The target, a DNA repair protein from Bacteroidota: MTYKIPTQVTEVKMVYYNKVKAADRPQVKSSFDAYEILAANWDEGTINLYEEFFILLLDRASRVMGRYPVSQGGVAGTVVDAKIIFAAALKCRASSLILAHNHPSGQLRASQADIALTNKLVKAGELLDILVLDHLILSPEGGYLSFADEGMI

The starting binder, a 124-residue nanobody: EVQLVESGGGVVQPGGSLRLSCAASGFTFSLSPMYWYRQAAGIERELIASINVDGRTHYVDSVKGRFTISRDNSENTMYLQMNSLRAEDTGLYYCAAVVFRDGEPSYRNQKKYWGQGTLVTVSS

Predicted starting complex, target first:
Amino acid sequence: MTYKIPTQVTEVKMVYYNKVKAADRPQVKSSFDAYEILAANWDEGTINLYEEFFILLLDRASRVMGRYPVSQGGVAGTVVDAKIIFAAALKCRASSLILAHNHPSGQLRASQADIALTNKLVKAGELLDILVLDHLILSPEGGYLSFADEGMI
Amino acid sequence: EVQLVESGGGVVQPGGSLRLSCAASGFTFSLSPMYWYRQAAGIERELIASINVDGRTHYVDSVKGRFTISRDNSENTMYLQMNSLRAEDTGLYYCAAVVFRDGEPSYRNQKKYWGQGTLVTVSS
């Protein structure tokens, strides 16, 4: 039985549609700035319900190029996939990232899993020249923890 | 040397008021976001209030409406006005600052510094 190799292939394109002028993009100089942007854009209806994981994509001037959902819907065993994070970062030519997730309980403490994930993403970013500047944990009760502020990055 | 020195703690009855101060030195205070944390016995330190360089503030729900954070950049001092105090407000209150080293403020040149704490006891 002989199998012929097909010659038709899928073509891949990469696109980024930027609808916010550069002068209007918020600049992130500290964890306080990052928190304000994340909190203002976090769904009030879900921050109490389940864990969500987002990234902020930053340009060379530390202005926000985009906010990207990595994991939503709170499925048990929510997997934060480094490939998804860095695919988004590469598509928009980000110079750096800020990681963020919420704790629906309001507890502002990094788990060992959070620490391990952050370390993995930092190492991947070093290889790709896309810096992971911080990881924020948000509380629905109005507080946050920053890995950078706490010396954990 | 960065220094943060809290004062104003003490013993107060439920429903009472206290005003905490955090005197800062060794850095450019006007460029630093500032924070109040508290730590009750047997519990991890928790953020309760924060204030940015331009005076924008954030509070956790447990203190919102009762506590007011403020700053006076001419005095290099941050304050926490605490009203309607409750027994659960008892704890060690810490001042914290994000300080930027060398050049323009950025994520890459920041570090967080802590004071030693001032004790607040709410009991009858």
């Amino acid at each position: 039985m002989t199998y012929k190799i097909p010659t038709q292939v899928t073509e891949v394109k990469m696109v980024y549609y930027n609808k916010v002028k550069a002068a209007d993009r918020p600049q992130v100089k500290s964890s306080f700035d990052a928190y304000e942007i994340l909190a203002a854009n976090w769904d009030e209806g879900t921050i109490n319900l389940y864990e969500e994981f987002f990234i902020l994509l930053l340009d060379r001037a530390s202005r926000v190029m985009g906010r990207y959902p990595v994991s939503q819907g709170g499925v048990a065993g929510t997997v934060v996939d480094a490939k998804i994070i860095f695919a988004a970062a590469l598509k928009c030519r980000a110079s750096s990232l800020i990681l963020a997730h919420n704790h629906p309980s309001g507890q502002l403490r990094a788990s060992q899993a959070d620490i391990a994930l952050t370390n993995k993403l930092v190492k991947a970013g070093e290889l790709l020249d896309i810096l992971v500047l911080d990881h924020l944990i948000l509380s629905p009760e109005g507080g946050y923890l920053s890995f950078a502020d706490e010396g954990m990055i | 040397e960065v220094q943060l020195v809290e004062s104003g703690g003490g013993v107060v009855q439920p429903g009472g008021s206290l005003r905490l101060s955090c005197a800062a030195s060794g850095f450019t205070f006007s460029l630093s976001p500032m924070y109040w944390y508290r730590q009750a016995a047997g519990i991890e330190r928790e953020l309760i209030a924060s204030i940015n360089v331009d005076g924008r503030t954030h509070y956790v729900d447990s203190v919102k409406g009762r506590f007011t954070i403020s700053r006076d950049n001419s005095e290099n001092t941050m304050y926490l006005q605490m009203n309607s105090l409750r027994a659960e407000d008892t704890g060690l209150y810490y001042c914290a600052a994000v300080v930027f080293r060398d050049g323009e403020p950025s994520y890459r040149n920041q570090k967080k510094y802590w004071g030693q704490g001032t004790l607040v006891t709410v009991s009858s």

Numbering runs sequentially along each chain, with no antibody scheme applied. None of these binders was made or assayed, so every structure and binding outcome is a prediction.

The site included a target helix carrying F32, D33, Y35 and E36, which faced the binder's CDR1 and CDR2 loops. CDR3 reached a neighboring patch around target V28, I98, L133 and D134, as well as the acidic target pair D149 and E150. The framework met target R109, E141 and Y144. Each mutant of the binder was compared with the reference, meaning the best design up to that point.

## Mutant 1: P33->T + V53->S + Q110->Y

Binder P33 rested against target F32, V53 had no stable contact, and Q110 only grazed the site. The predicted outcome for target engagement was little change, and the starting design remained the reference.

T33 kept the contact with target F32, while Y110 leaned on target S30 and hydrogen-bonded to target D149. The added contacts brought no clear benefit.

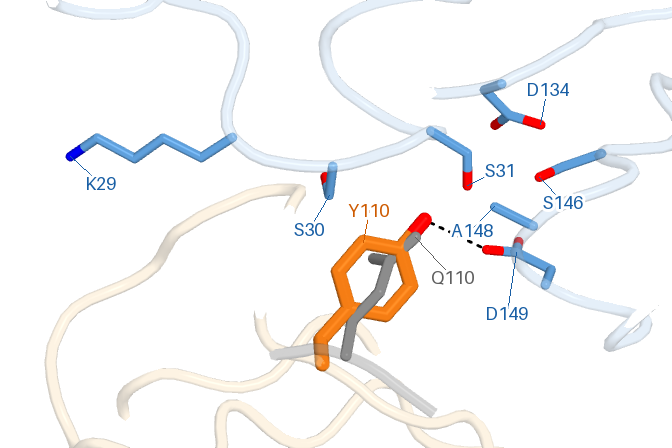
Q110->Y near target S30 and D149, with the old side chain in gray, the new one in orange and target residues in blue. Each close-up shows one of several predicted models, with close polar atoms joined by dashes; the text goes by what most predictions agree on, which may be fewer bonds.

## Mutant 2: N52->Y + Y107->R

N52 in CDR2 touched target F32. Y107 in CDR3 nestled among target V28, I98 and L133, hydrogen-bonding to target D134 and the backbone of target S31. With these replacements, the binder was predicted to bind far worse, and both were dropped.

No reliable binding arrangement emerged. Arginine may be a poor substitute for an aromatic ring among nonpolar side chains, although the added bulk at 52 could also have mattered.

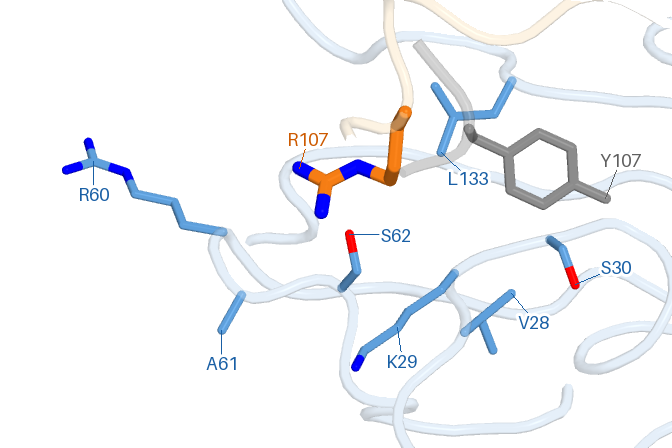
Y107->R, overlaid on the reference pose, near target V28, R60 and L133.

## Mutant 3: R56->V + H58->Y

In CDR2, R56 formed a salt bridge with target E36, while H58 lay against target F32 and Y35 and hydrogen-bonded to the same glutamate. The pair seemed to hurt modelled binding badly and was set aside.

The mutant could not be placed with confidence. Valine cannot form a salt bridge and tyrosine needs more room than histidine, so either could have disturbed the fit to the helix.

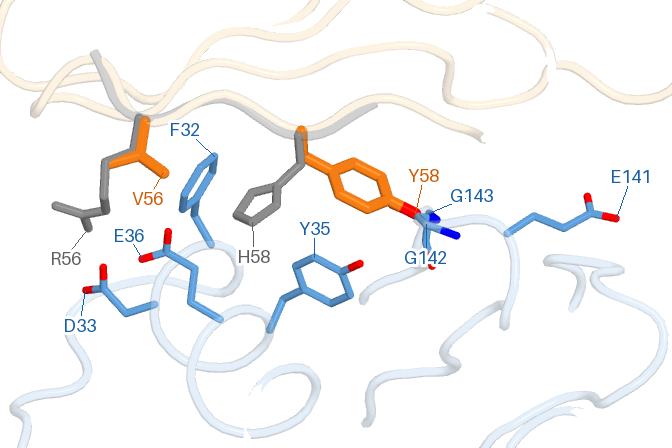
R56->V + H58->Y, overlaid on the reference pose, beside target F32, Y35 and E36.

## Mutant 4: R56->S + K112->M

R56 paired with target E36, and K112 in CDR3 lay against target D149 while pairing with target E150. Predicted binding went down, leaving the reference unchanged.

S56 hardly reached the helix, and H58 lost its hydrogen bond to target E36. M112 still touched target D149, and framework R45 took over the salt bridge to target E150. That makes position 56 the likelier culprit, though neither replacement was tried alone.

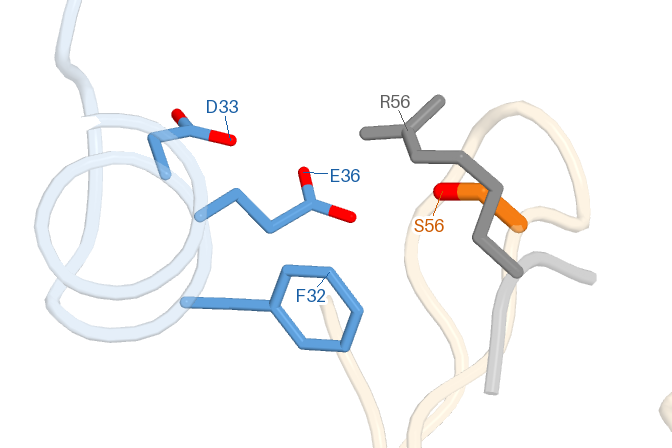
R56->S beside target F32, D33 and E36.

## Mutant 5: Y35->S + S50->I

Binder Y35 in CDR1 and S50 in CDR2 both touched target F32, and the tyrosine also hydrogen-bonded to target Y144. The computed outcome was an improvement, and this mutant became the reference.

S35 made no lasting contact, but I50 reached both target F32 and Y144. A nonpolar side chain against two aromatic rings may have compensated for the missing tyrosine. Elsewhere, H58 traded target E36 for target G142, and R45 paired with target E150.

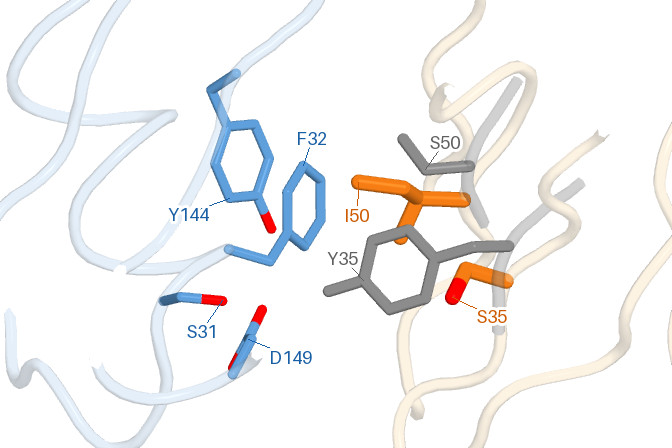
Y35->S + S50->I near target F32 and Y144.

## Mutant 6: Y107->T + R108->W

Y107 occupied its largely nonpolar patch, and R108 rested on target L131. With both replaced, the binder was expected to bind far worse, so neither change was kept.

There was no dependable model of the complex. Threonine retains a hydroxyl but is probably too short to fill the patch and reach target D134. The bulky tryptophan may have contributed too.

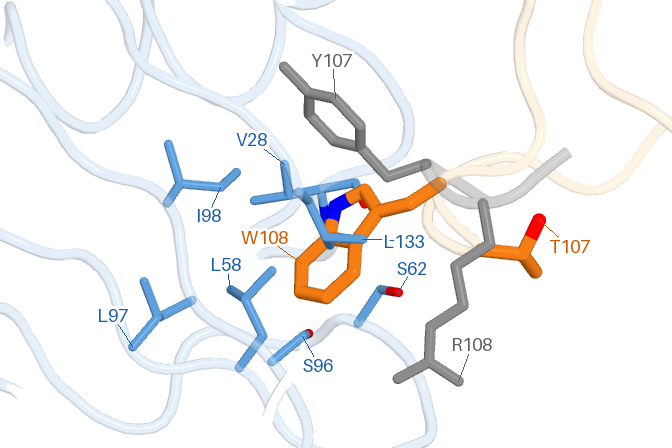
Y107->T + R108->W, overlaid on the reference pose, near target V28, S96, I98 and L133.

## Mutant 7: P33->T + S35->Y + K112->M

In the reference, P33 and S35 had no steady partners, and K112 formed a salt bridge with target D149. The combination seemed to help predicted binding and became the new reference, with I50 retained.

T33 touched target F32, while the restored Y35 only brushed the surface. M112 stayed against target D149, suggesting that a long side chain could serve there without a charge. The contacts do not reveal which replacement drove the gain.

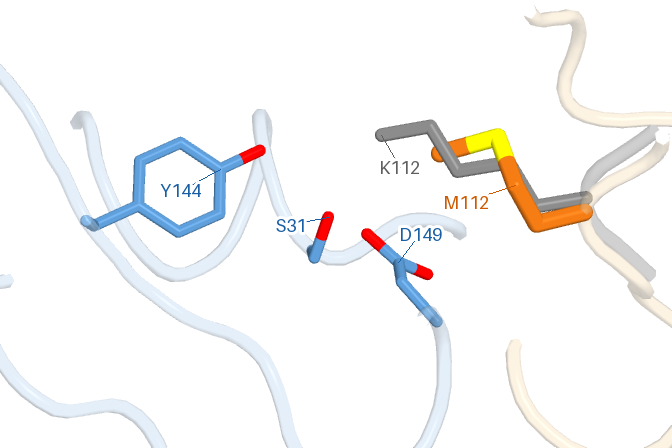
K112->M near target S31, Y144 and D149.

## Mutant 8: R56->G + Y107->R + R108->T

R56 paired with target E36, Y107 sat among target V28, I98 and L133, and R108 touched target L131. Computed binding fell sharply, and the reference held.

No convincing pose was found. Removing a CDR2 salt bridge and a CDR3 aromatic ring together probably weakened two parts of the interface at once.

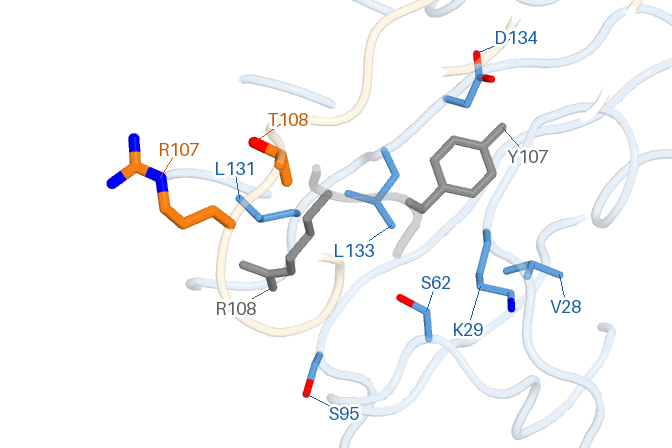
Y107->R + R108->T, overlaid on the reference pose, near target V28, L131, L133 and D134.

## Mutant 9: T33->P + I50->S + F100->Y

T33 touched target F32, I50 spanned target F32 and Y144, and F100 in CDR3 leaned on target K29. The result for modelled engagement was an improvement, and all three replacements were carried forward.

P33 barely met the target, S50 kept contact with target F32, and Y100 hydrogen-bonded to the backbone of target K29. R56 also settled against target F32, and H58 against target E36. The added hydroxyl at 100 is an appealing explanation, but it arrived alongside two returns to starting residues.

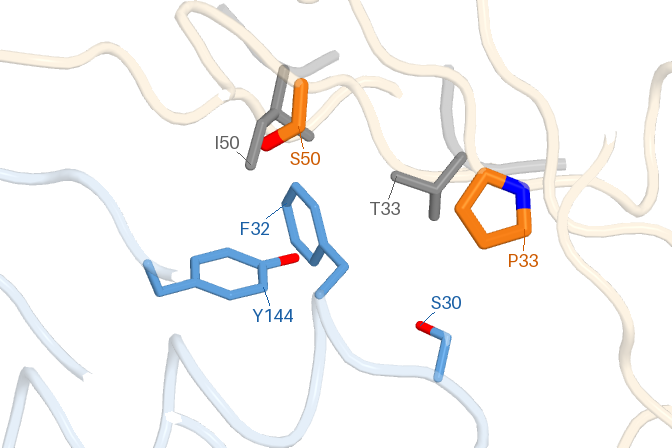
T33->P + I50->S near target S30, F32 and Y144.

## Mutant 10: H58->N + V98->T + R101->L

H58 contacted target F32, Y35 and E36. In CDR3, V98 skimmed target D149 and R101 had no regular partner. With these replacements, the binder was predicted to bind about as well, and the reference stayed.

N58 still touched target F32 and Y35, while T98 and L101 remained peripheral. A compact polar residue could apparently do much of the histidine's job.

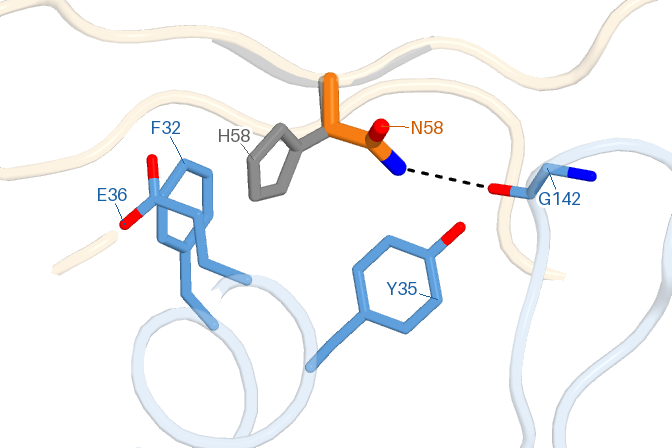
H58->N beside target F32, Y35 and E36.

## Mutant 11: H58->R + M112->K

H58 lay along the target helix, and M112 rested on target D149. The pair appeared to hurt computed binding and was not retained.

R58 formed a salt bridge with target E36, and K112 with target E150. However, position 58 lost target F32, R45 lost its own bridge to target E150, and Y100 lost its hydrogen bond. The new charge pairs may not have repaid those losses, since exposed salt bridges compete with water.

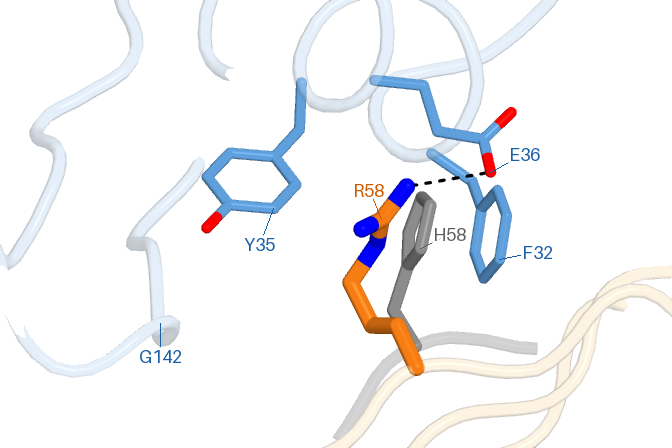
H58->R beside target F32, Y35 and E36.

## Mutant 12: N52->D + Y59->W

N52 touched target F32 and hydrogen-bonded to target D33, while Y59, also in CDR2, grazed target G142. Predicted binding dropped steeply, and the mutant was discarded.

D52 kept the contact with target F32 but placed a negative charge beside target D33. W59 remained marginal. Swapping a hydrogen-bond donor for a repelling charge is the likeliest cause.

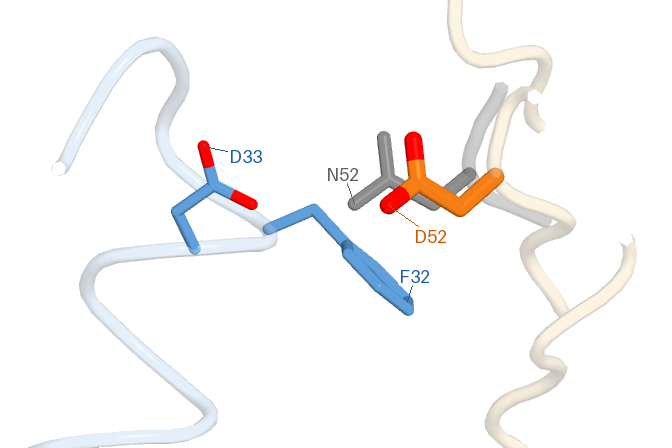
N52->D beside target F32 and D33.

## Mutant 13: S50->T + N52->T + S106->R

S50 and N52 both met target F32, with N52 also bonding to target D33, and S106 in CDR3 brushed target K29. The modelled outcome was a large loss, so the reference stood.

Both threonines touched target F32, and R106 stayed at the fringe. T52 lacked the hydrogen bond to target D33, and binder Y35 lost one to target S31. Those missing bonds may have mattered, though they do not clearly account for so large a drop.

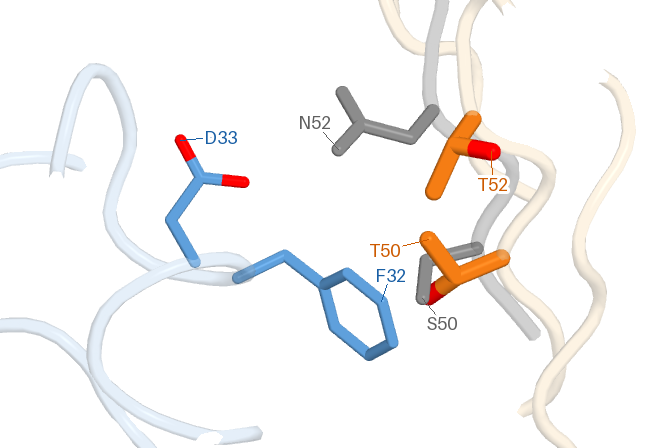
S50->T + N52->T beside target F32 and D33.

## Mutant 14: Y35->V + S50->L + M112->H

Binder Y35 hydrogen-bonded to target S31 and the backbone of target F32. S50 touched that same phenylalanine, and M112 met target D149. With all three replaced, the binder was expected to bind worse, and none was kept.

V35 lost touch with the target, L50 reached target F32 and Y144, and H112 hydrogen-bonded to target D149. Losing the tyrosine's bonds may have hurt, but a similar trade was favored in mutant 5, so side-chain shape or context probably counted.

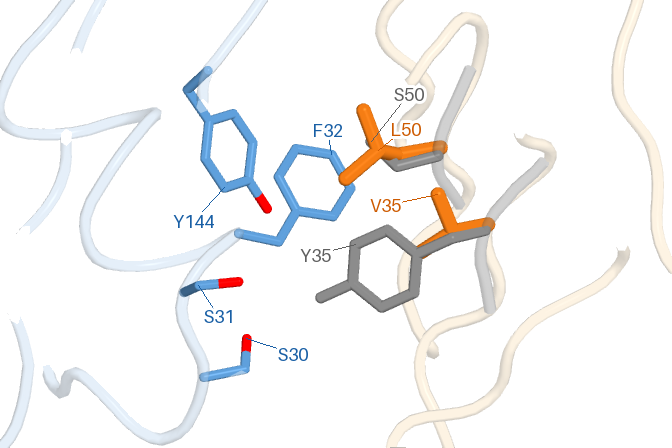
Y35->V + S50->L near target S31, F32 and Y144.

## Mutant 15: N52->K + R56->N + T57->F

N52 and R56 both lay against target F32 and engaged target D33 and E36, respectively. Their CDR2 neighbor T57 scarcely reached the ring. Computed binding went down, and the reference was kept.

K52 formed salt bridges with both acids, while N56 and F57 made only glancing contact. Moving the positive charge from 56 to 52 apparently could not replace the original arrangement.

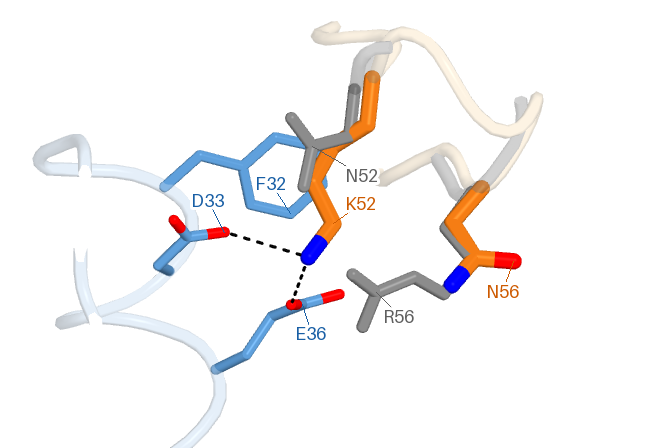
N52->K + R56->N beside target F32, D33 and E36.

## Mutant 16: N52->A + H58->F + P105->A

N52 engaged target F32 and D33, H58 touched target F32, Y35 and E36, and P105 in CDR3 skimmed target K29. The predicted outcome was a large loss, and the replacements were rejected.

The complex could not be modelled reliably. Alanine and phenylalanine would have removed polar groups facing an acidic helix, a plausible cost, though losing the proline might also have loosened CDR3.

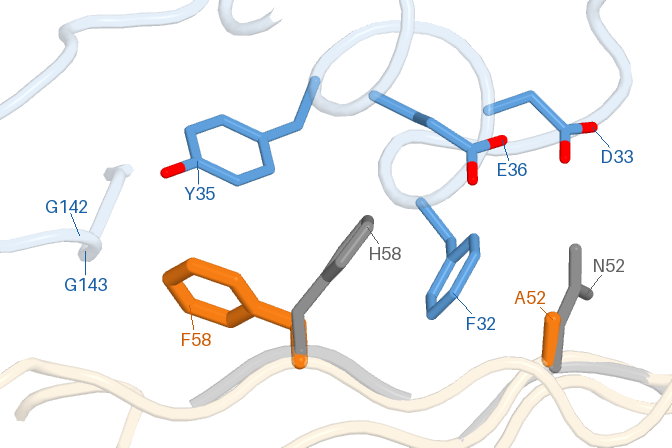
N52->A + H58->F, overlaid on the reference pose, beside target F32, D33, Y35 and E36.

## The final design and the target's preferences

The best design overall was mutant 9: EVQLVESGGGVVQPGGSLRLSCAASGFTFSLSPMYWYRQAAGIERELIASINVDGRTHYVDSVKGRFTISRDNSENTMYLQMNSLRAEDTGLYYCAAVVYRDGEPSYRNQKMYWGQGTLVTVSS

It differed from the start only by F100->Y + K112->M, yet its predicted binding was far better and its interface was modelled with confidence.

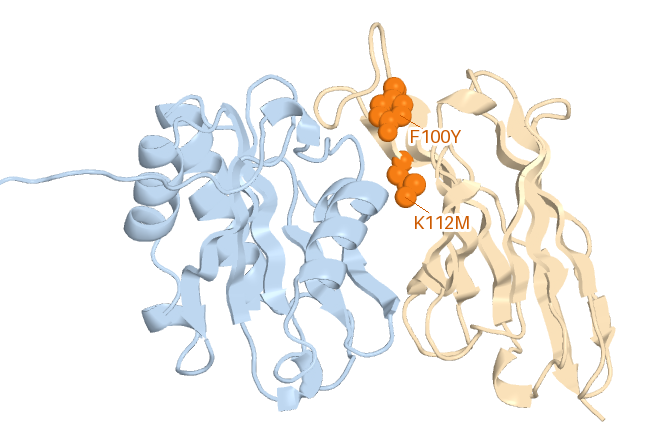
The whole final complex, with the target in pale blue, the binder in pale orange, and binder Y100 and M112 as orange spheres.

The predictions favor a binder that surrounds target F32 while satisfying its polar neighbors. In CDR2, that means a neutral hydrogen-bond donor at 52 for target D33, arginine at 56 for target E36, and a compact polar residue at 58, either histidine or asparagine. Binder positions 35 and 50 are best considered together: tyrosine with serine featured in the top design, although isoleucine at 50 also appeared in improved mutants.

In CDR3, the predictions favor Y107, with its ring against target V28, I98 and L133 and a hydrogen bond to target D134. They also favor Y100 at the backbone of target K29 together with the long, neutral M112 against target D149. Framework R45, L47 and D61 complete the interface at target E150, Y144 and E141, respectively.

They argue against placing an acid beside target D33, or adding salt bridges at the expense of existing packing and hydrogen bonds. Every mutant that replaced N52, R56 or Y107 was predicted to bind worse. Each carried other replacements too, but those three residues are the first to preserve.